# A helical minibinder against ubiquitin-conjugating enzyme E2 2

The binder covers an elongated surface of ubiquitin-conjugating enzyme E2 2. It runs from a helix and its neighbouring acidic loop, across the face of a β-sheet, to the helix at the target's C-terminus. All structures and outcomes described here are computed, and none has been measured experimentally.

Target sequence: MAASVASKRLFQEYKSLLTNPPDGITAGPVNEDDLFVWEALIQGPEGTPFEGGIFPAELKFPKDYPLNPPKMKFLGEIWHPNVYTNGEVCISILHPPGDDPNHYESASERWSPIQSVEKILISVMSMLAEPNDESPANVEAAKMWRERRPEFEKRVRQGVRRSLGL

Starting binder sequence: SRIREVRRLLLQARFELQFVLMVFKMEGRTPETRERARRDVEEIYNRFVEEVRETTSPEVAEVLVRRLRPLRDYVMERI

The two are predicted to dock like this:
Amino acid sequence: MAASVASKRLFQEYKSLLTNPPDGITAGPVNEDDLFVWEALIQGPEGTPFEGGIFPAELKFPKDYPLNPPKMKFLGEIWHPNVYTNGEVCISILHPPGDDPNHYESASERWSPIQSVEKILISVMSMLAEPNDESPANVEAAKMWRERRPEFEKRVRQGVRRSLGL
Amino acid sequence: SRIREVRRLLLQARFELQFVLMVFKMEGRTPETRERARRDVEEIYNRFVEEVRETTSPEVAEVLVRRLRPLRDYVMERI
């Protein structure tokens, strides 16, 4: 059975994450038969309203990985400006190359083949700590975050309790 | 944090067991690779048992050990 470029890269990233996992991140394929669908468990960053929470997510990789990024979706409810209500994560590292041809400045790195699952997940943890409200995926969460920060934090902490089964 | 650590340990062990099976399938099914894979599964499972017992109560640890066992058996059957 010939291994594709994508499957070889994903296999190496899997091995790397097993042997040297970043703090707060556990990730790998859903099962041994398909390297293109992964699950991740992301711990809420310390010092944020997400602290103490555990957030399961799914990543679906394209056949031409790493030329294009995976799509990432939180599986449980999460209230965040950069997460669609259906759970899809919307941050620059997950955008295909050339998706923003008119920008000369970017606060966040865009996808390129040198990126990795590890870098995606670290960027997601950074997103949880520092929302980007310039192009929100969830307009209501972004508005609450900007204008009613204490209410935003209270709602997020309620979500943290739900993530723990409390 | 105990809840988070327990869920992390379980998921990590599941990924490690899956990885052993994946490697075995890729290397080819020889007596040598089969014996290595079976040793790896036992080492992963035993380490998981030790780690959960160190992390939580005996009652919760036993639940977790039982939860992982079907995957351990699934992998062993295919080695």

The 79-residue binder lays its first helix along this surface. The early turns sit near target Gln43 and Ile54, and the middle crosses the strands carrying Thr26, Glu39 and Leu41. The later turns meet target helix residues Phe11, Tyr14 and Leu18 and loop residues Asn31 to Leu35. Every edit falls in this first binder helix.

## Round 1: Q18I

Binder Gln18 hydrogen-bonds to the backbone of target Pro29 and rests against Asn31. Variant Q18I is predicted to be an improved binder and becomes the current lead.

Ile18 gives up the hydrogen bond and touches target Tyr14, Asn31 and Glu32. A branched hydrocarbon probably fills this space between helix and loop better than a flexible amide, and costs less to strip of water.

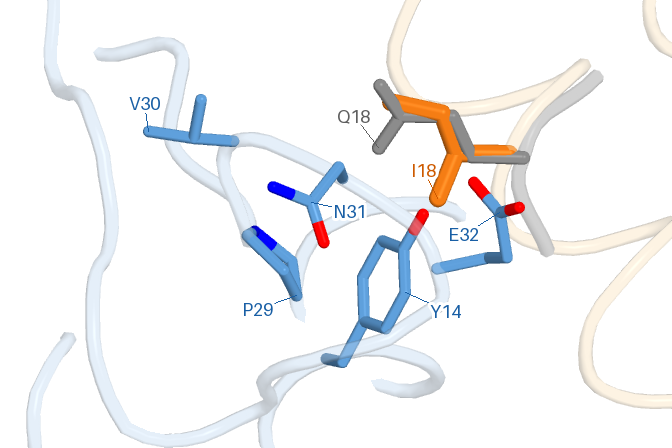
Q18I near target Tyr14, Pro29, Asn31 and Glu32, with the old side chain in gray, the new one in orange and target residues in blue. Each close-up shows one of several predicted models, with close polar atoms joined by dashes; the text counts only contacts that most of the models share.

## Round 2: L11I and F15R

Binder Leu11 lies on target Thr26, Glu39 and Leu41. Binder Phe15 covers target Thr26, Ala27, Gly28 and Glu39, while its backbone hydrogen-bonds to Tyr14. Together, the edits are predicted to be highly detrimental to binding, and both are dropped.

Ile11 keeps only target Leu41. Arg15 hydrogen-bonds to target Thr26 and forms a salt bridge with Glu39 but leaves Gly28, and binder Arg4 and Arg7 also lose contacts. The new polar bonds may be a poor trade for a flat ring on the sheet, although either edit could contribute.

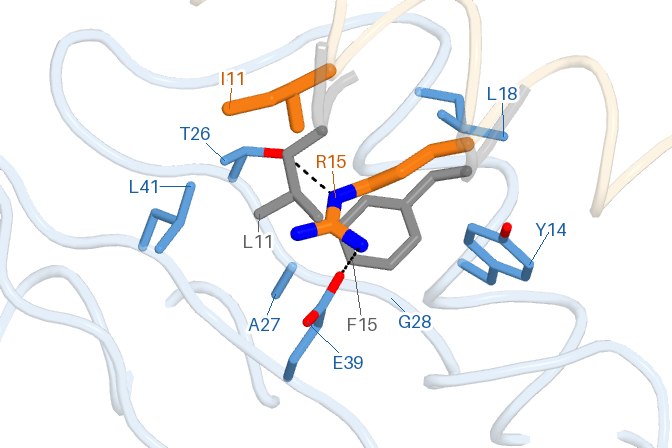
L11I and F15R beside target Thr26, Gly28, Glu39 and Leu41.

## Round 3: L21Y and M22Y

Binder Leu21 touches target Glu32, and binder Met22 nestles among target Phe11, Tyr14, Pro29, Glu32 and Leu35. In the model, the two tyrosines render the binder far less sticky toward the target, so the current lead stands.

Tyr21 still touches Glu32. Tyr22 hydrogen-bonds to the backbone of target Glu32 and Asp34 but loses Tyr14 and Pro29, and binder Lys25 loses its salt bridge to Glu32. A rigid ring may fit this pocket less well than a pliable methionine, though neither edit is tested alone.

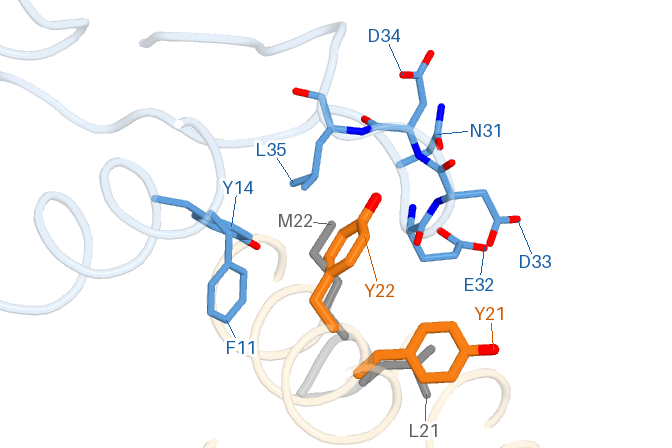
L21Y and M22Y near target Phe11, Tyr14, Glu32, Asp34 and Leu35.

## Round 4: R8V

Binder Arg8 only grazes target Thr26, Leu41 and Gln43. With valine in its place, the computed outcome for binding is essentially no change, and the edit is not kept.

Val8 stays at the fringe of the same residues and of target Ile54. Neither side chain appears to contribute much.

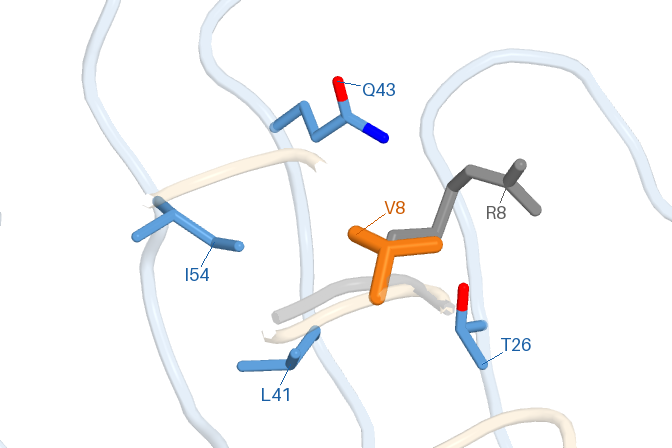
R8V near target Thr26, Leu41, Gln43 and Ile54.

## Round 5: R4H

Binder Arg4 lies against target Gln43, Gly52 and Ile54. Adding R4H is expected to leave binding about the same, so the current lead retains arginine.

His4 keeps Gln43 and Ile54 but not Gly52, which suggests that arginine's reach and charge matter little here.

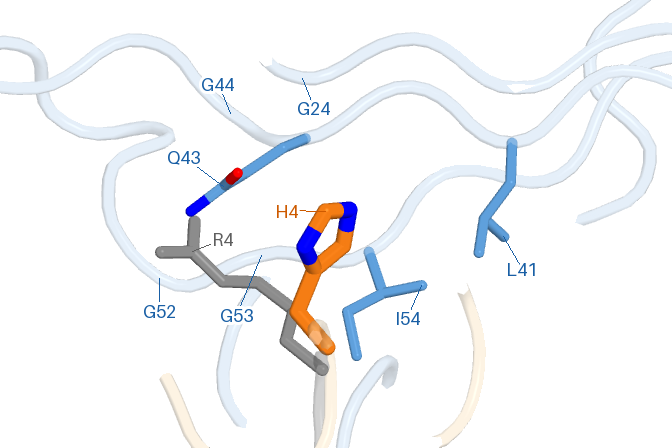
R4H beside target Gln43, Gly52 and Ile54.

## Round 6: I3V and R7K

Binder Ile3 scarcely reaches target Leu164. Binder Arg7 rests on target Ile54 and hydrogen-bonds to the backbone of Ser163. The double variant is modelled as roughly equivalent to the current lead and is set aside.

Val3 sits more firmly against Leu164, and Lys7 reproduces both of arginine's interactions. These conservative swaps leave the local chemistry much as it was.

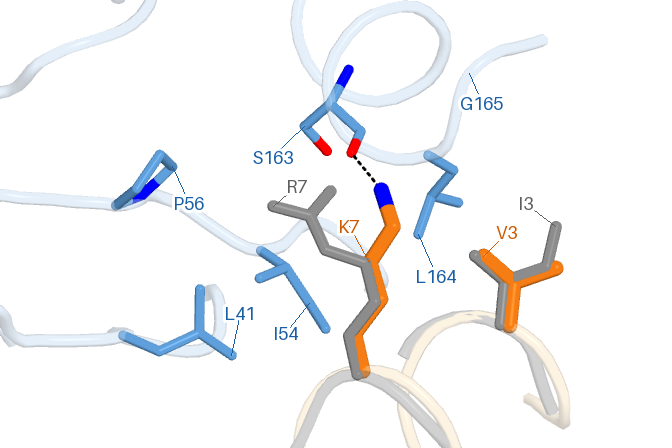
I3V and R7K near target Ile54, Ser163 and Leu164.

## Round 7: R4L and F15Y

Binder Arg4 contacts target Gln43, Gly52 and Ile54, while binder Phe15 covers target Thr26 to Gly28 and Glu39. This pair of edits is predicted to be detrimental to binding and is discarded.

Leu4 keeps arginine's partners, and Tyr15 keeps the ring contacts while adding a hydrogen bond to Glu39. However, binder Arg7 loses its bond to target Ser163, and binder Met22 loses target Phe11. Since other edits at position 4 are tolerated, tyrosine is the likelier cause, perhaps because accommodating its hydroxyl shifts the helix.

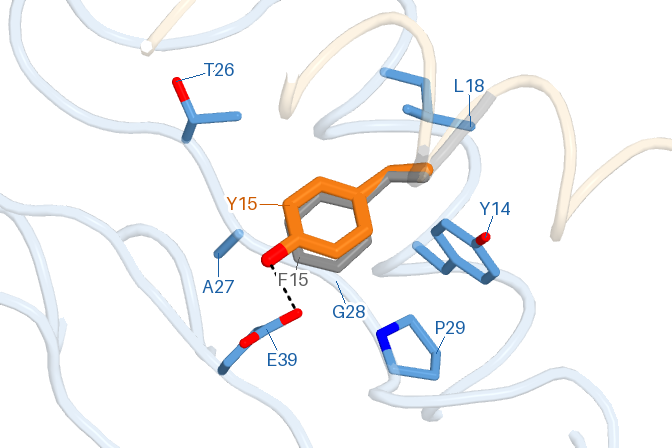
F15Y over target Thr26, Ala27, Gly28 and Glu39.

## Round 8: R4E

This edit reverses the charge of binder Arg4, next to target Gln43, Gly52 and Ile54. It leaves the modelled binder about as sticky as before and is not carried forward.

Glu4 touches Gly52 and Ile54 but loses Gln43. These target residues are uncharged, which may explain why either charge is accepted.

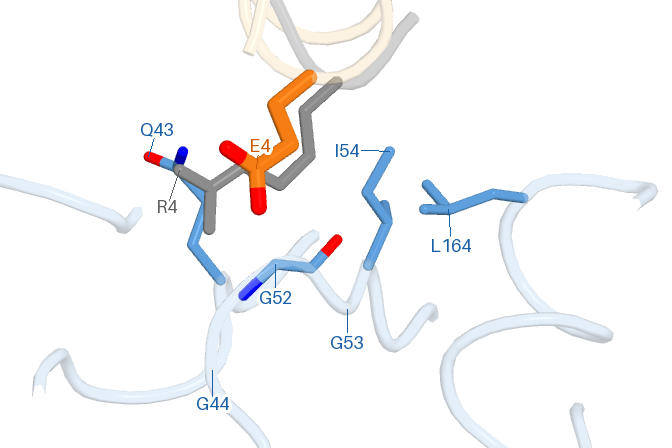
R4E beside target Gln43, Gly52 and Ile54.

## Round 9: R8S and F15A

Two binder side chains are shortened: Arg8, which skims target Thr26, Leu41 and Gln43, and Phe15, which lies over target Thr26 to Gly28 and Glu39. The predicted outcome is a large decline in binding, and the current lead stays.

Ser8 remains peripheral. Ala15 keeps the backbone hydrogen bond to target Tyr14 but loses all of the ring's packing. Given that position 8 tolerates valine, the missing ring is the probable cause. Target Gly28 has no side chain, so it likely leaves a hollow that alanine cannot fill.

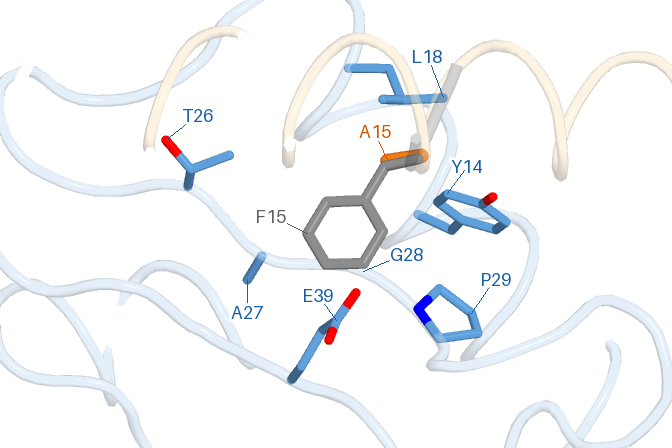
F15A near target Tyr14, Thr26, Gly28 and Glu39.

## Round 10: F15Y and I18A

Binder Phe15 sits on the sheet around target Gly28, and binder Ile18 touches target Tyr14, Asn31 and Glu32. Adding these edits is expected to make binding much weaker, so neither is kept.

Tyr15 again hydrogen-bonds to target Glu39, while Ala18 hardly reaches Tyr14 and Glu32. Hydrogen bonds from binder Arg7 to target Ser163 and from the backbone of binder Phe19 to target Tyr14 disappear. The drop exceeds that of round 7, which also includes F15Y, suggesting that bulk at position 18 matters.

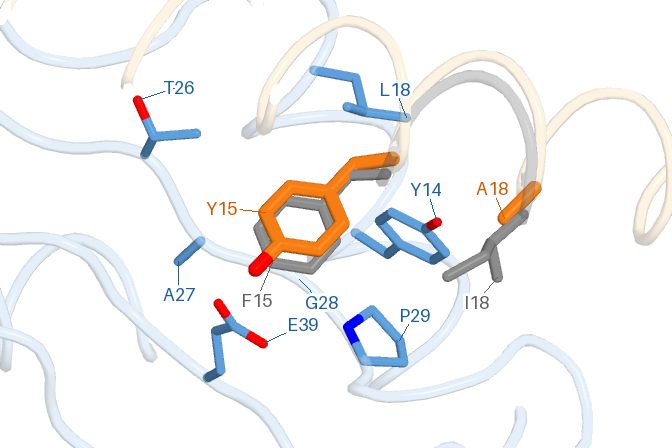
F15Y and I18A with target Tyr14, Gly28, Pro29 and Glu39.

## Round 11: I3L and R7L

Binder Ile3 brushes target Leu164, and binder Arg7 contacts target Ile54 and the Ser163 backbone. The variant with leucine at both positions is predicted to bind about as well as the current lead, which is retained.

Leu3 settles against Leu164. Leu7 keeps Ile54 but cannot hydrogen-bond to Ser163. That bond therefore looks dispensable, and its loss alone is unlikely to explain the earlier declines.

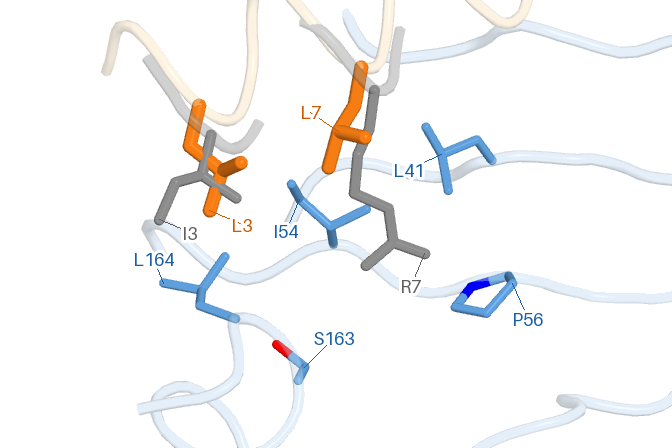
I3L and R7L near target Ile54, Ser163 and Leu164.

## Round 12: R4V and L11Y

Binder Arg4 touches target Gln43, Gly52 and Ile54, and binder Leu11 touches target Thr26, Glu39 and Leu41. Applied together, the edits are predicted to be beneficial for binding. They join Q18I in the current lead.

Val4 keeps Gln43 and Ile54. Tyr11 preserves leucine's contacts and adds a hydrogen bond to Glu39, while binder Lys25 gains packing against target Glu32. A ring with a polar tip plausibly suits this partly hydrophobic, partly charged stretch of sheet, but the gain cannot be assigned to either edit alone.

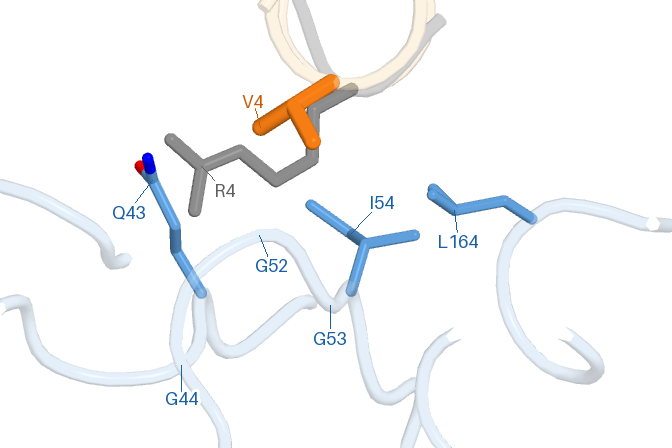
R4V beside target Gln43, Gly52 and Ile54.

## Round 13: I18L

In the current lead, binder Ile18 rests against target Asn31 and Glu32. I18L renders the binder neither appreciably more nor less sticky in the model, and isoleucine stays.

Leu18 makes only glancing contact with target Tyr14 and Pro29 through Glu32. The contacts do not explain why this looser fit is tolerated, though similar hydrophobic bulk may be enough.

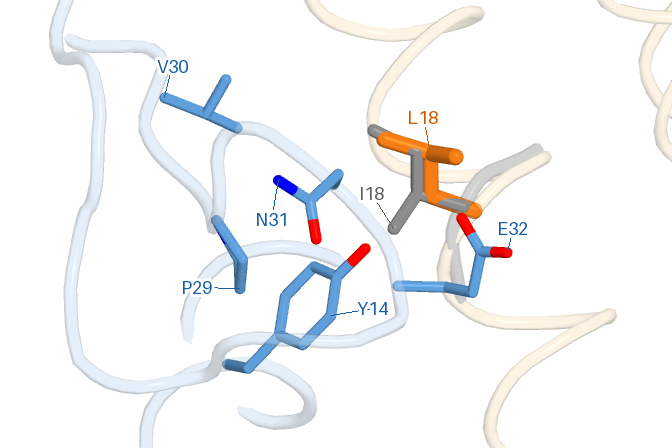
I18L near target Tyr14, Pro29, Asn31 and Glu32.

## Round 14: Y11S

Binder Tyr11 covers target Thr26, Glu39 and Leu41 and hydrogen-bonds to Glu39. When it becomes serine, computed binding shows little change, and the current lead keeps tyrosine.

Ser11 hydrogen-bonds to Thr26 and still touches Leu41, while binder Val4 picks up target Gly52. One hydrogen bond may substitute for the other. Neither the ring nor its bond to Glu39 appears essential, which cautions against crediting them for round 12.

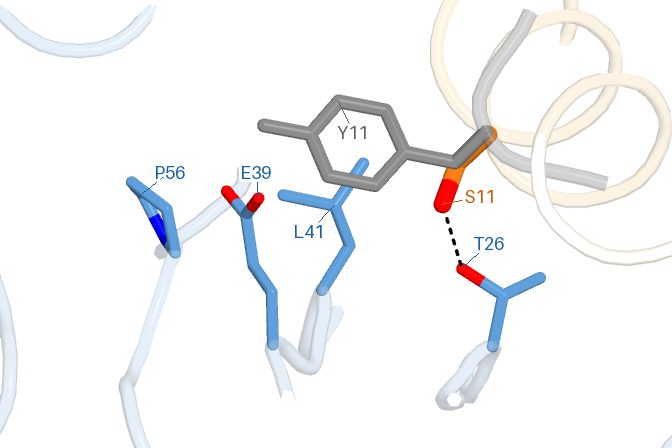
Y11S over target Thr26, Glu39 and Leu41.

## Round 15: Q12H and F19V

Binder Gln12 lies just within reach of target Leu18 and Thr26. Binder Phe19 presses against target Phe11, Tyr14, Lys15 and Leu18, with a backbone hydrogen bond to Tyr14. The two edits are expected to make binding weaker and are not adopted.

His12 gains contact with Leu18, but Val19 touches only Tyr14 and Pro29 and lacks the hydrogen bond. Binder Tyr11 also loses target Thr26 and Glu39. Valine is probably too small to span the target helix, although a contribution from His12 cannot be excluded.

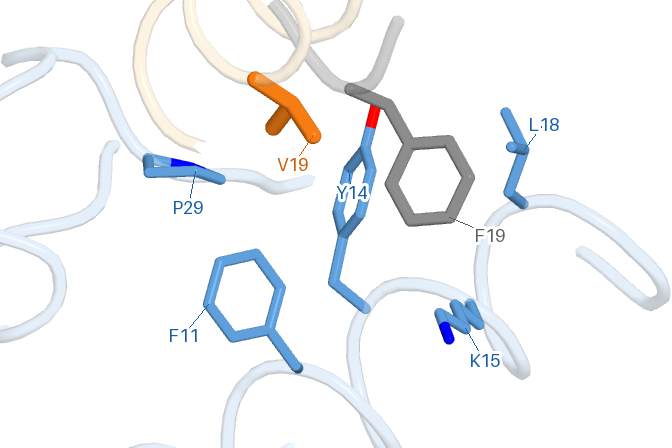
F19V beside target Phe11, Tyr14, Lys15, Leu18 and Pro29.

## Round 16: F15R and F19G

Binder Phe15 covers the sheet around target Gly28, and binder Phe19 covers the helix around target Tyr14. The double variant is predicted to be a severely compromised binder, leaving the current lead in place.

The binder cannot be placed reliably on the target, so there are no new contacts to interpret. Losing both rings likely removes the centre of the interface, and glycine may also destabilize the binder helix.

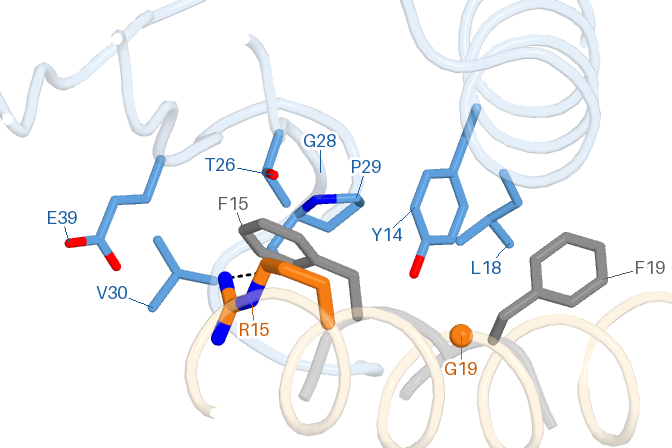
F15R and F19G with target Tyr14, Leu18, Thr26, Gly28 and Glu39.

## The final design: R4V, L11Y and Q18I

The best design overall is the one from round 12. It is predicted to bind better than the starting design, and its interface is modelled with confidence.

Final binder sequence: SRIVEVRRLLYQARFELIFVLMVFKMEGRTPETRERARRDVEEIYNRFVEEVRETTSPEVAEVLVRRLRPLRDYVMERI

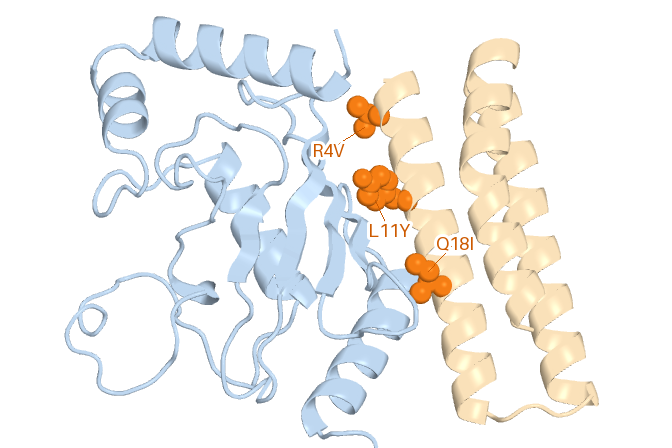
The whole final complex, with the target in pale blue, the binder in pale orange and the side chains from R4V, L11Y and Q18I as orange spheres.

## What this target wants from a binder

The predictions favor a helix with a hydrophobic centre. Binder Phe15 lies on the sheet at target Gly28, binder Phe19 meets the target helix, and binder Met22 fits among target Phe11, Tyr14 and Leu35. The evidence for all three comes from paired edits. Beside them, position 18 favors a sizeable aliphatic side chain, either isoleucine or leucine.

Polar contacts flank this centre. Binder Lys25 pairs with target Glu32 and Asp33, binder Tyr74 hydrogen-bonds to Glu32, and binder Arg14 pairs with target Glu39, although no edit tests these residues. Position 11 does about equally well with tyrosine or serine, each hydrogen-bonding to a sheet residue. Positions 3, 4, 7 and 8 are permissive, with valine at 4 belonging to the best combination.

The predictions disfavor designs that shrink either central phenylalanine, put arginine or tyrosine at 15, cut 18 back to alanine, or place tyrosines at 21 and 22. Several of these gain hydrogen bonds or a salt bridge and still fare worse, so preserving the central hydrophobic fit appears to matter more than adding polar contacts there.